# Side-chain replacements in a minibinder against a molluscan peptidoglycan recognition protein

Target, a peptidoglycan recognition protein from Mollusca: MSRDDLLFVSRSEWGARESREIHHMDKPVSLVFIHHTNMKSCMTLEEGCEEMRVIQNFHMDDRGWDDVGYNFLVSEGGHVFIGRDWTRVGAHTYGFNRVAIAISVMGNFTERPPSERTLQVVQNVINSGVAQGKITPDYKVYGHRDVRETDCPGDKLYAVIKAWEHAGQEPPEKPAA

Starting minibinder: MLTPEEQDHFARGLVFMFEYNLKVGPPTPELERLLELAQQAREAAKTDPERANALLEEIVAQVDPDFARSVLNQPIRQE

Structure prediction before any mutation:
């Protein structure tokens, strides 16, 4: 009997650089934003590790950010790469980084959705966050496009997440300054 | 019209994506020209916003509009 165990890939395992400055999340979040990387899909662990390093270098060297911007990334191989994790403020969704967790699916999902297995992994990451008290039980899930003028997370992934039980029906409220 | 900061941001994203695609896919002369235009736009954004704008518009005319928006709308700064 197989279980939907999460295959977390630590920062040391994927070869992460040290983060520059670290800013901590103060409390559990009620918002989850789904992104896609708009880059290639990865099936093997080594492909995913290499792609993680590419993404981190882009965010740190070209954008000048402290680290890779997402809290977690999920590959079509079913791996969950730890970016900023549950406890650090991300750089993913303008105006919401301090009150949300972002999960980015590695690939471009404009013309085809992620596999059902990959989608289940994303849901399992969220469920793990709820079980750990990092995400509130009444959380809402949104796509990046719900709050920004972008096609992210791609039409096919977006359509899937809008059918989820926790999909937000109204635009999320931007946090007070 | 994009500000110089927005021009720099857009150009850097385009340079990254074009270099990435040249590396992971077959190189084409069209992609190499797009990369050169993006590199020129990045340099021009420092001192010549009109030139940077013209170069960025030339790139936008040759790529998928959804691709261009996805690059433009990544955050400029982490909060």
């Amino acid at each position: 009997m197989s279980r939907d165990d999460l295959l977390f890939v630590s920062r040391s395992e994927w070869g992460a650089r040290e983060s520059r400055e670290i800013h901590h999340m103060d409390k559990p979040v009620s918002l989850v934003f789904i992104h896609h990387t708009n880059m290639k899909s990865c099936m093997t662990l080594e492909e995913g590790c290499e792609e993680m390093r590419v993404i981190q270098n882009f965010h740190m060297d070209d954008r000048g950010w402290d680290d890779v911007g997402y809290n977690f990334l999920v590959s079509e191989g079913g791996h969950v790469f730890i970016g900023r994790d549950w406890t650090r403020v991300g750089a993913h969704t303008y105006g919401f980084n301090r009150v949300a967790i972002a999960i980015s699916v590695m690939g471009n999902f404009t013309e085809r959705p992620p596999s059902e297995r990959t989608l289940q992994v994303v849901q399992n990451v969220i469920n793990s966050g709820v079980a750990q008290g990092k995400i509130t039980p009444d959380y809402k899930v949104y796509g990046h496009r719900d709050v920004r003028e972008t096609d992210c997370p791609g039409d096919k992934l977006y359509a899937v997440i809008k059918a989820w039980e926790h999909a937000g029906q109204e635009p999320p409220e931007k946090p007070a300054a | 019209m994009l500000t110089p900061e927005e021009q720099d941001h857009f150009a850097r994203g385009l340079v990254f994506m074009f270099e990435y695609n040249l590396k992971v896919g077959p190189p084409t002369p069209e992609l190499e020209r797009l990369l050169e235009l993006a590199q020129q736009a990045r340099e021009a954004a420092k001192t010549d916003p009109e030139r940077a704008n013209a170069l960025l518009e030339e790139i936008v005319a040759q790529v998928d509009p959804d691709f261009a928006r996805s690059v433009l709308n990544q955050p400029i700064r982490q909060e």

All structures and effects on binding were computed, and none was tested experimentally.

## The binder's helix 4 and tail

Introducing N73W and I76F into the binder lowered its predicted affinity. N73 had hydrogen-bonded with target R148 and E149, whereas I76 had only grazed target R63 and W65. The candidate could not be placed reliably on the target. The aromatic rings may have been too bulky, but their effects were not separated.

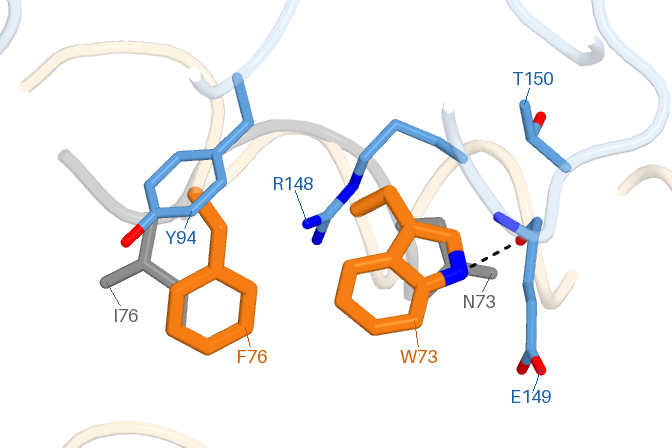
N73W and I76F near target Y94, R148 and E149, with old side chains gray, new ones orange and target residues blue. In every panel, a dashed line is a polar contact in that particular model; the text goes by what most predictions agree on, which may be fewer bonds.

The computed verdict on Q74E, P75I and E79N was greatly reduced binding. Q74 had hydrogen-bonded to target R63, P75 had rested against target W65, and E79 had contacted target Y94 and G95. No dependable pose emerged to show which disturbance mattered.

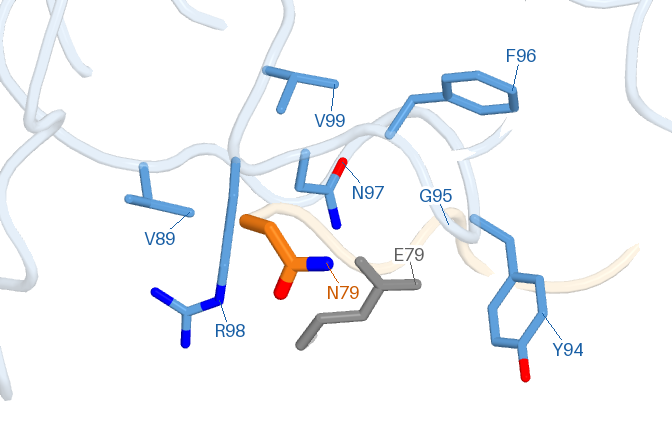
E79N, laid onto the earlier pose, near target Y94, G95 and N97.

## Helices 1 and 4

In the model, F16D rendered the binder far less sticky toward the target. F16, in helix 1, had lain against target M39, V54 and F58. The candidate had no well-defined pose, probably because a short, charged side chain could not cover this hydrophobic patch.

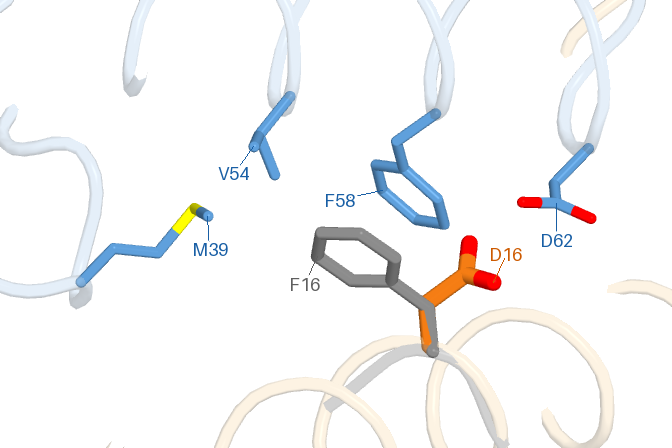
F16D, laid onto the earlier pose, near target M39, V54 and F58.

According to the structural model, I76Y decreased binding. I76, in helix 4, had made only glancing contact with target R63 and W65, and the candidate's placement was uncertain, so the contacts did not explain the loss.

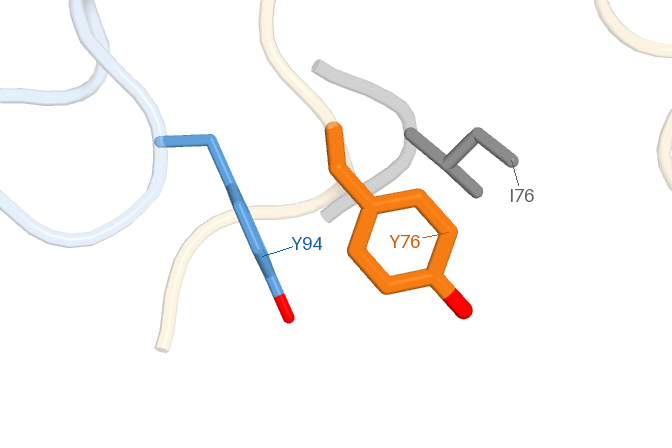
I76Y near target Y94.

With F16Y and R69K, the binder was expected to bind much less strongly. One replacement added a hydroxyl at the hydrophobic patch, and the other shortened the side chain that had formed a salt bridge with target D151. Either could have been responsible, and no reliable pose was obtained.

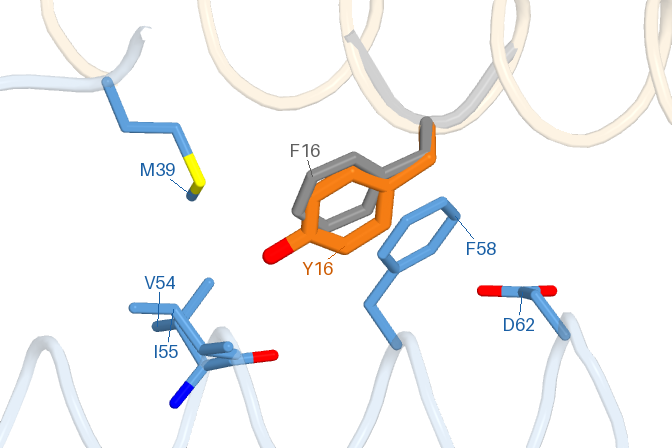
F16Y, laid onto the earlier pose, near target M39, V54 and F58.

Introducing R69Q lowered the predicted affinity. Neutral glutamine could not preserve the salt bridge to target D151, which suggested that this pairing was useful, although the candidate's own contacts were unresolved.

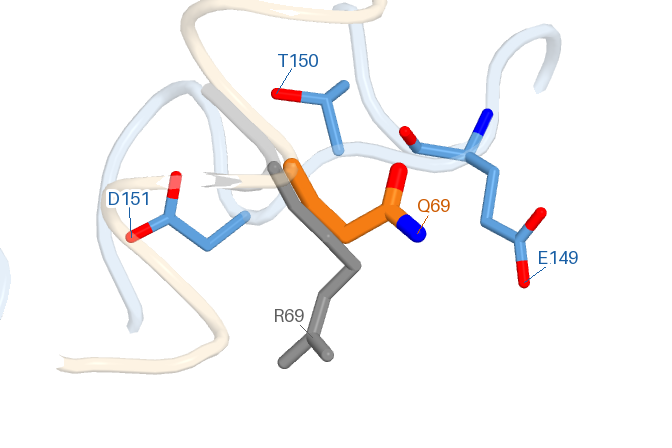
R69Q near target E149, T150 and D151.

For Q74D, the modeled verdict was improved binding. A hydrogen bond to target R63 became a salt bridge, and this charge pairing plausibly accounted for the gain. The backbone of binder V71 also bonded to target R63, and binder N73 settled against target R148. This candidate displaced the starting sequence as the best design so far.

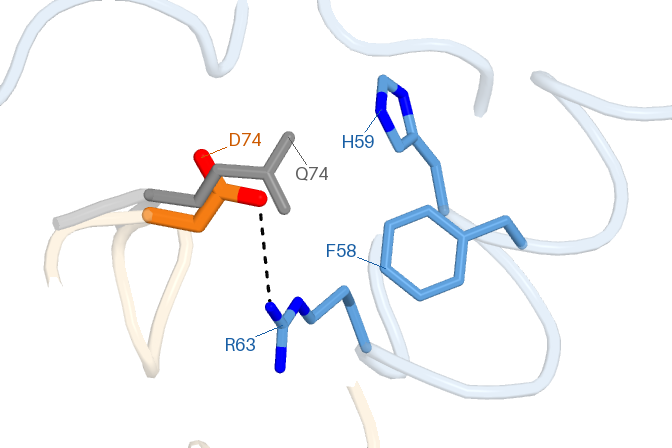
Q74D near target F58, H59 and R63.

## Helix 4 and the adjoining loop

Together, D66K, R77E and Q78R made the binder stickier in the model. Binder D66 had sat close to the like charge of target D151, whereas lysine kept that contact and formed a salt bridge with target D155. Position 77 stayed peripheral, and position 78 lost its hold on target W65, D66, R84, A91 and N97. Binder S70 gained a hydrogen bond to the backbone of target D151. Relief of repulsion may have outweighed the losses, but no replacement was isolated. All three were carried forward.

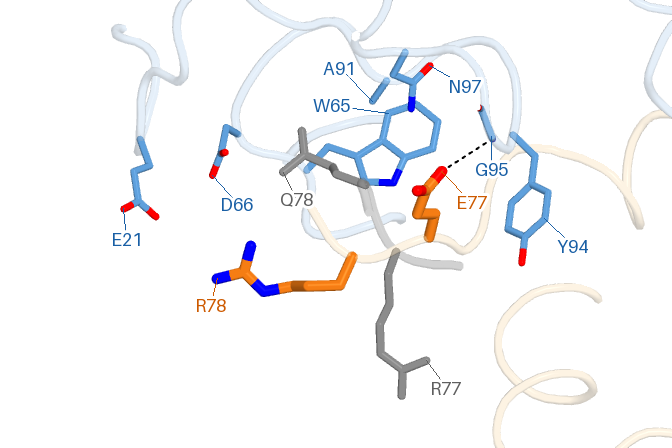
Q78R and R77E near target W65, D66, Y94 and N97.

The structural model indicated that P75A with I76Y increased binding. Alanine gave up proline's close packing against target W65 and H92, and Y76 only brushed target Y94 and R148. The pose shifted, however: binder E77 reached target H92 and T93, D74 bonded to target T150, and H9 lost contacts with target R63. Because I76Y alone had been unfavorable earlier, its effect probably depended on the surrounding sequence. Both replacements were kept.

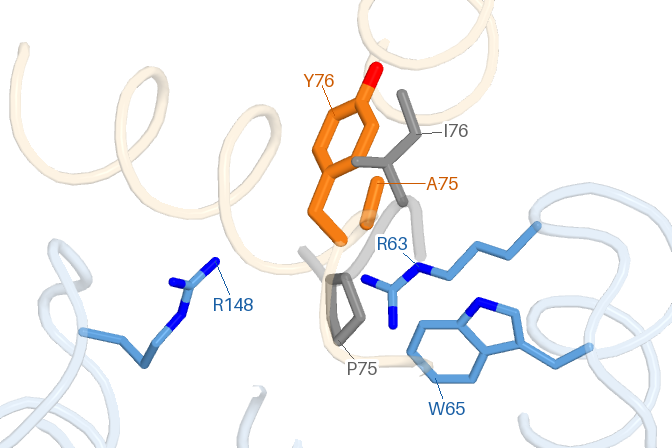
P75A and I76Y near target R63, W65 and R148, with the old binder laid onto the new pose.

## Helix 1 and the charged contacts

Edited by F16I, the binder was predicted to bind much less strongly than the best design so far. Isoleucine touched target F58 and D62 but no longer reached M39 or V54, and binder Y20 lost target E51 and V54. The smaller, branched side chain apparently could not span the patch, and new salt bridges elsewhere did not compensate.

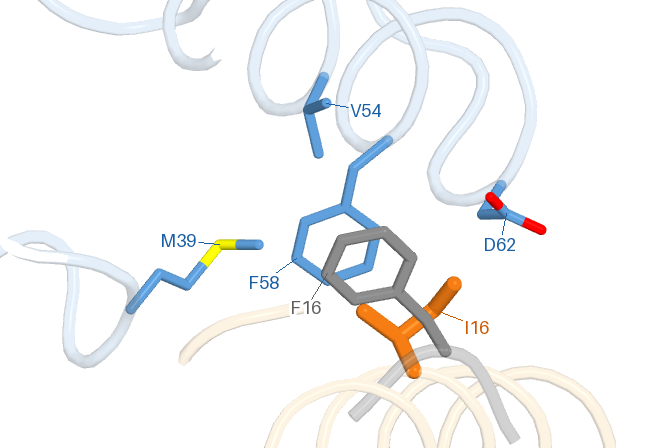
F16I near target M39, V54, F58 and D62.

Introducing K66R and E77R sharply lowered the computed affinity. E77 had been nestled among target W65, H92 and T93, with hydrogen bonds to H144 and the Y94 backbone and a salt bridge to R148. R77 lost these bonds and bonded to target Y70 instead. R66 added a salt bridge to target D151 but approached the positive target R145. Charge reversal at position 77 seemed the likelier cause, though it was not tested alone.

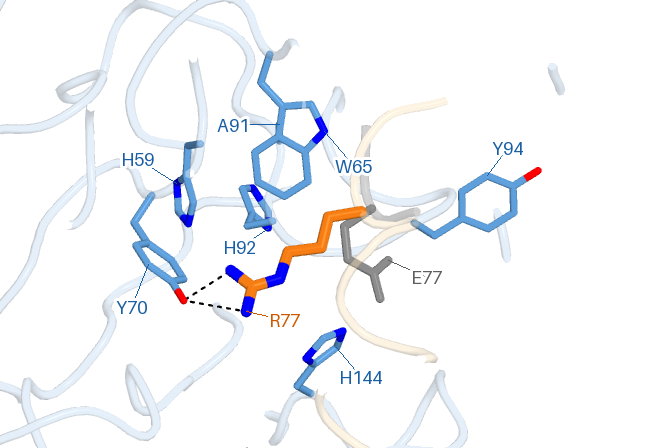
E77R near target W65, Y70, H92 and H144.

The prediction for Y20L with E77I was greatly reduced binding. Y20 had lain against target M39 and V54 while hydrogen-bonding to target E51 and the K40 backbone. Aliphatic side chains could reproduce neither these bonds nor the salt bridge of E77. The candidate had no trustworthy pose, and the loss could not be apportioned.

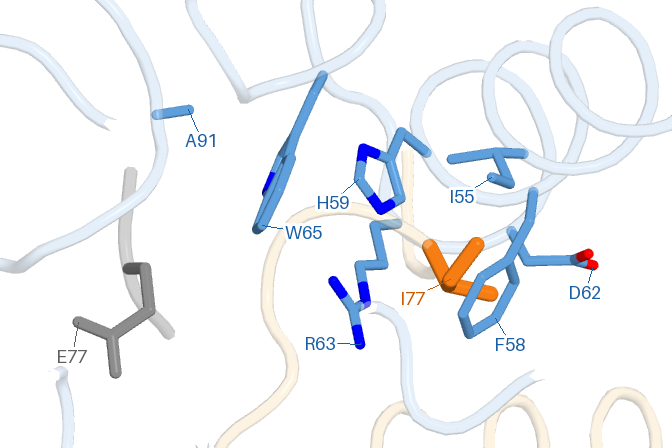
E77I, laid onto the earlier pose, near target H59, W65 and A91.

## The target loop from R148 to C152

N73L left the modeled binder about as sticky as before. Leucine exchanged a hydrogen bond to the backbone of target E149 for packing against target R148 and E149. Binder K66 and R69 gained salt bridges while S70 and D74 lost hydrogen bonds, so the changes may have canceled. The replacement was not kept.

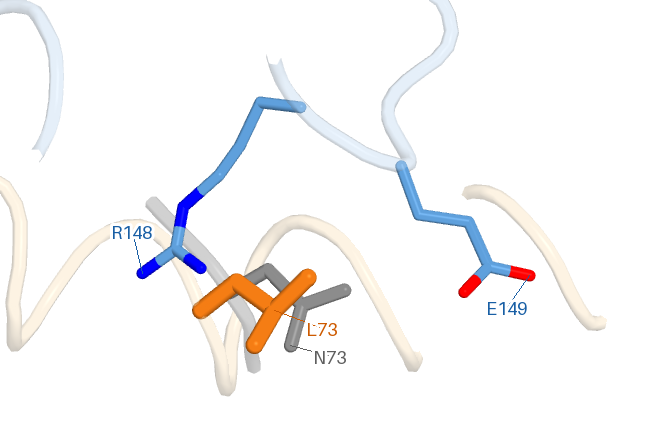
N73L near target R148 and E149.

According to the model, S70R decreased binding. Serine had hydrogen-bonded to target T150 and the D151 backbone. Arginine lay against target N38 instead, presumably being too long to make those close-range bonds.

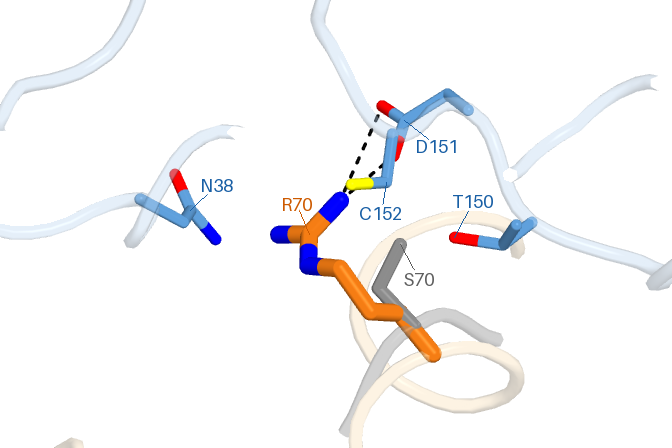
S70R near target N38, T150 and D151.

With S70L, the binder was expected to bind far less strongly. Leucine likewise contacted target N38 and lost serine's hydrogen bonds. Its nonpolar side chain probably left the loop's polar groups without a partner.

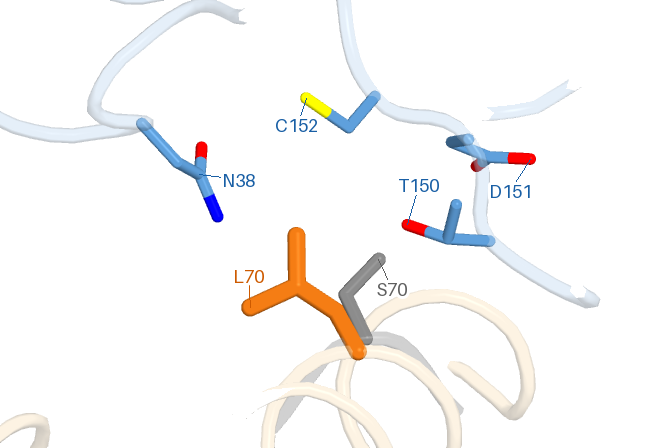
S70L near target N38, T150 and D151.

Introducing S70D raised the predicted affinity. Aspartate retained serine's hydrogen bonds and added packing against target T150, despite the nearby like charge of target D151. Binder R12 gained a salt bridge to target D62, and R69 bonded to the backbone of target E149. The bond from binder D74 to target T150 disappeared with every replacement at position 70, so it could not explain their different outcomes. A short, hydrogen-bonding side chain appeared to be the preference, and S70D was carried forward.

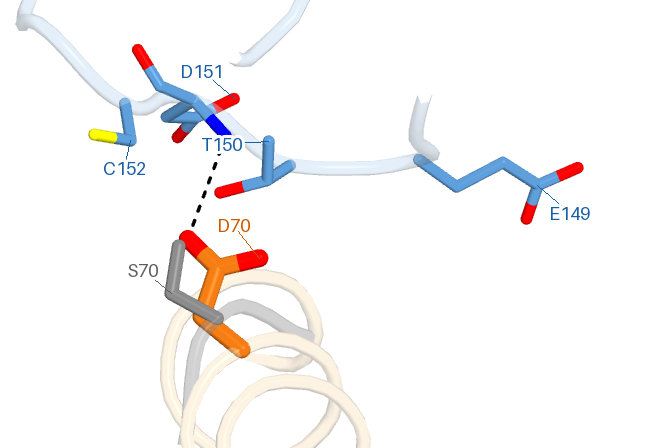
S70D near target E149, T150 and D151.

## The end of helix 4 and more distant positions

The computed verdict on F16V, A75E and E79T was much weaker binding. Valine removed the ring that had covered target M39, V54 and F58. A75 had scarcely met target R63 and W65, and E79 had rested on target G95. No reliable pose was found. The loss resembled those of other candidates altered at position 16 but could not be assigned to F16V alone.

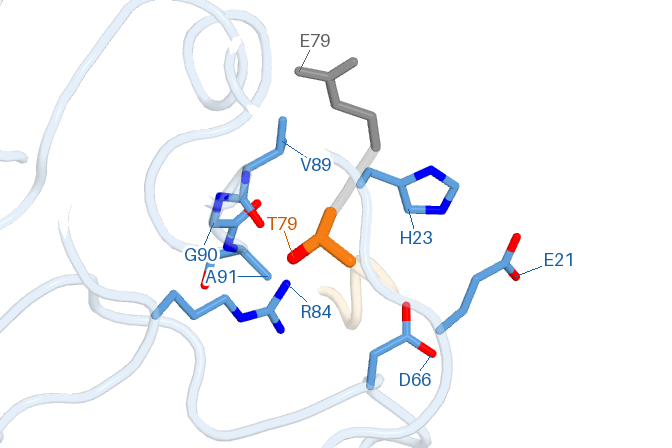
E79T, laid onto the earlier pose, near target D66, R84 and A91.

In the model, Q40E, A75H and Y76F rendered the binder far less sticky. Binder position 40, in helix 2, made no stable target contact before or after, and position 76 remained marginal. H75 gained contacts with target R63 and W65, while binder R12 lost its salt bridge to target D62 and V24 left target K40. The larger residue at position 75 may have disturbed helix 1, but the contacts did not clearly explain so large a decline.

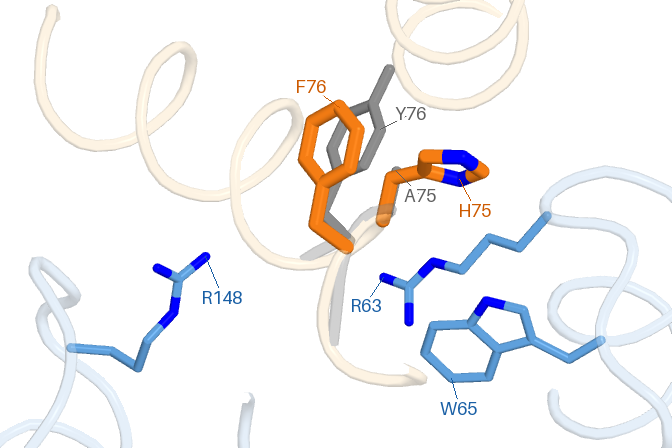
A75H and Y76F near target R63, W65 and R148.

## The interface as a whole

The best design overall was the S70D candidate, which carried D66K, S70D, Q74D, P75A, I76Y, R77E and Q78R. It was predicted to bind far better than the starting design, and its interface was modeled with confidence.

Its sequence: MLTPEEQDHFARGLVFMFEYNLKVGPPTPELERLLELAQQAREAAKTDPERANALLEEIVAQVDPKFARDVLNDAYERE

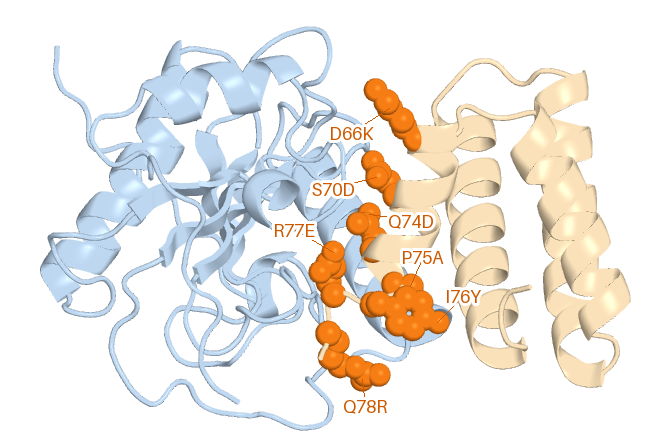
The final complex, with the target pale blue, the binder pale orange and side chains that differ from the start as orange spheres.

On binder helix 1, the predictions favored phenylalanine at position 16 to cover target M39, V54 and F58. Beside it, Y20 combined packing with hydrogen bonds to target K40 and E51, and R12 paired with target D62. Along the target's E149–D151 stretch, they favored arginine at binder position 69 and a short hydrogen-bonding residue at 70, with aspartate the best of those tried. Position 73 tolerated either asparagine or leucine.

Lysine at binder position 66, beside target D151, and glutamate at 77, facing target H144 and R148, were also favored, though only in combined replacements. The same held for alanine at 75 with tyrosine at 76. Aspartate at 74 helped when introduced, but its salt bridge to target R63 was absent from the final interface.

The predictions argued against replacing binder F16, even with another hydrophobic residue, against neutralizing R69, and against long or nonpolar side chains at position 70. Less directly, they also disfavored removing the polar groups of Y20 and E77 or returning a positive charge to position 77.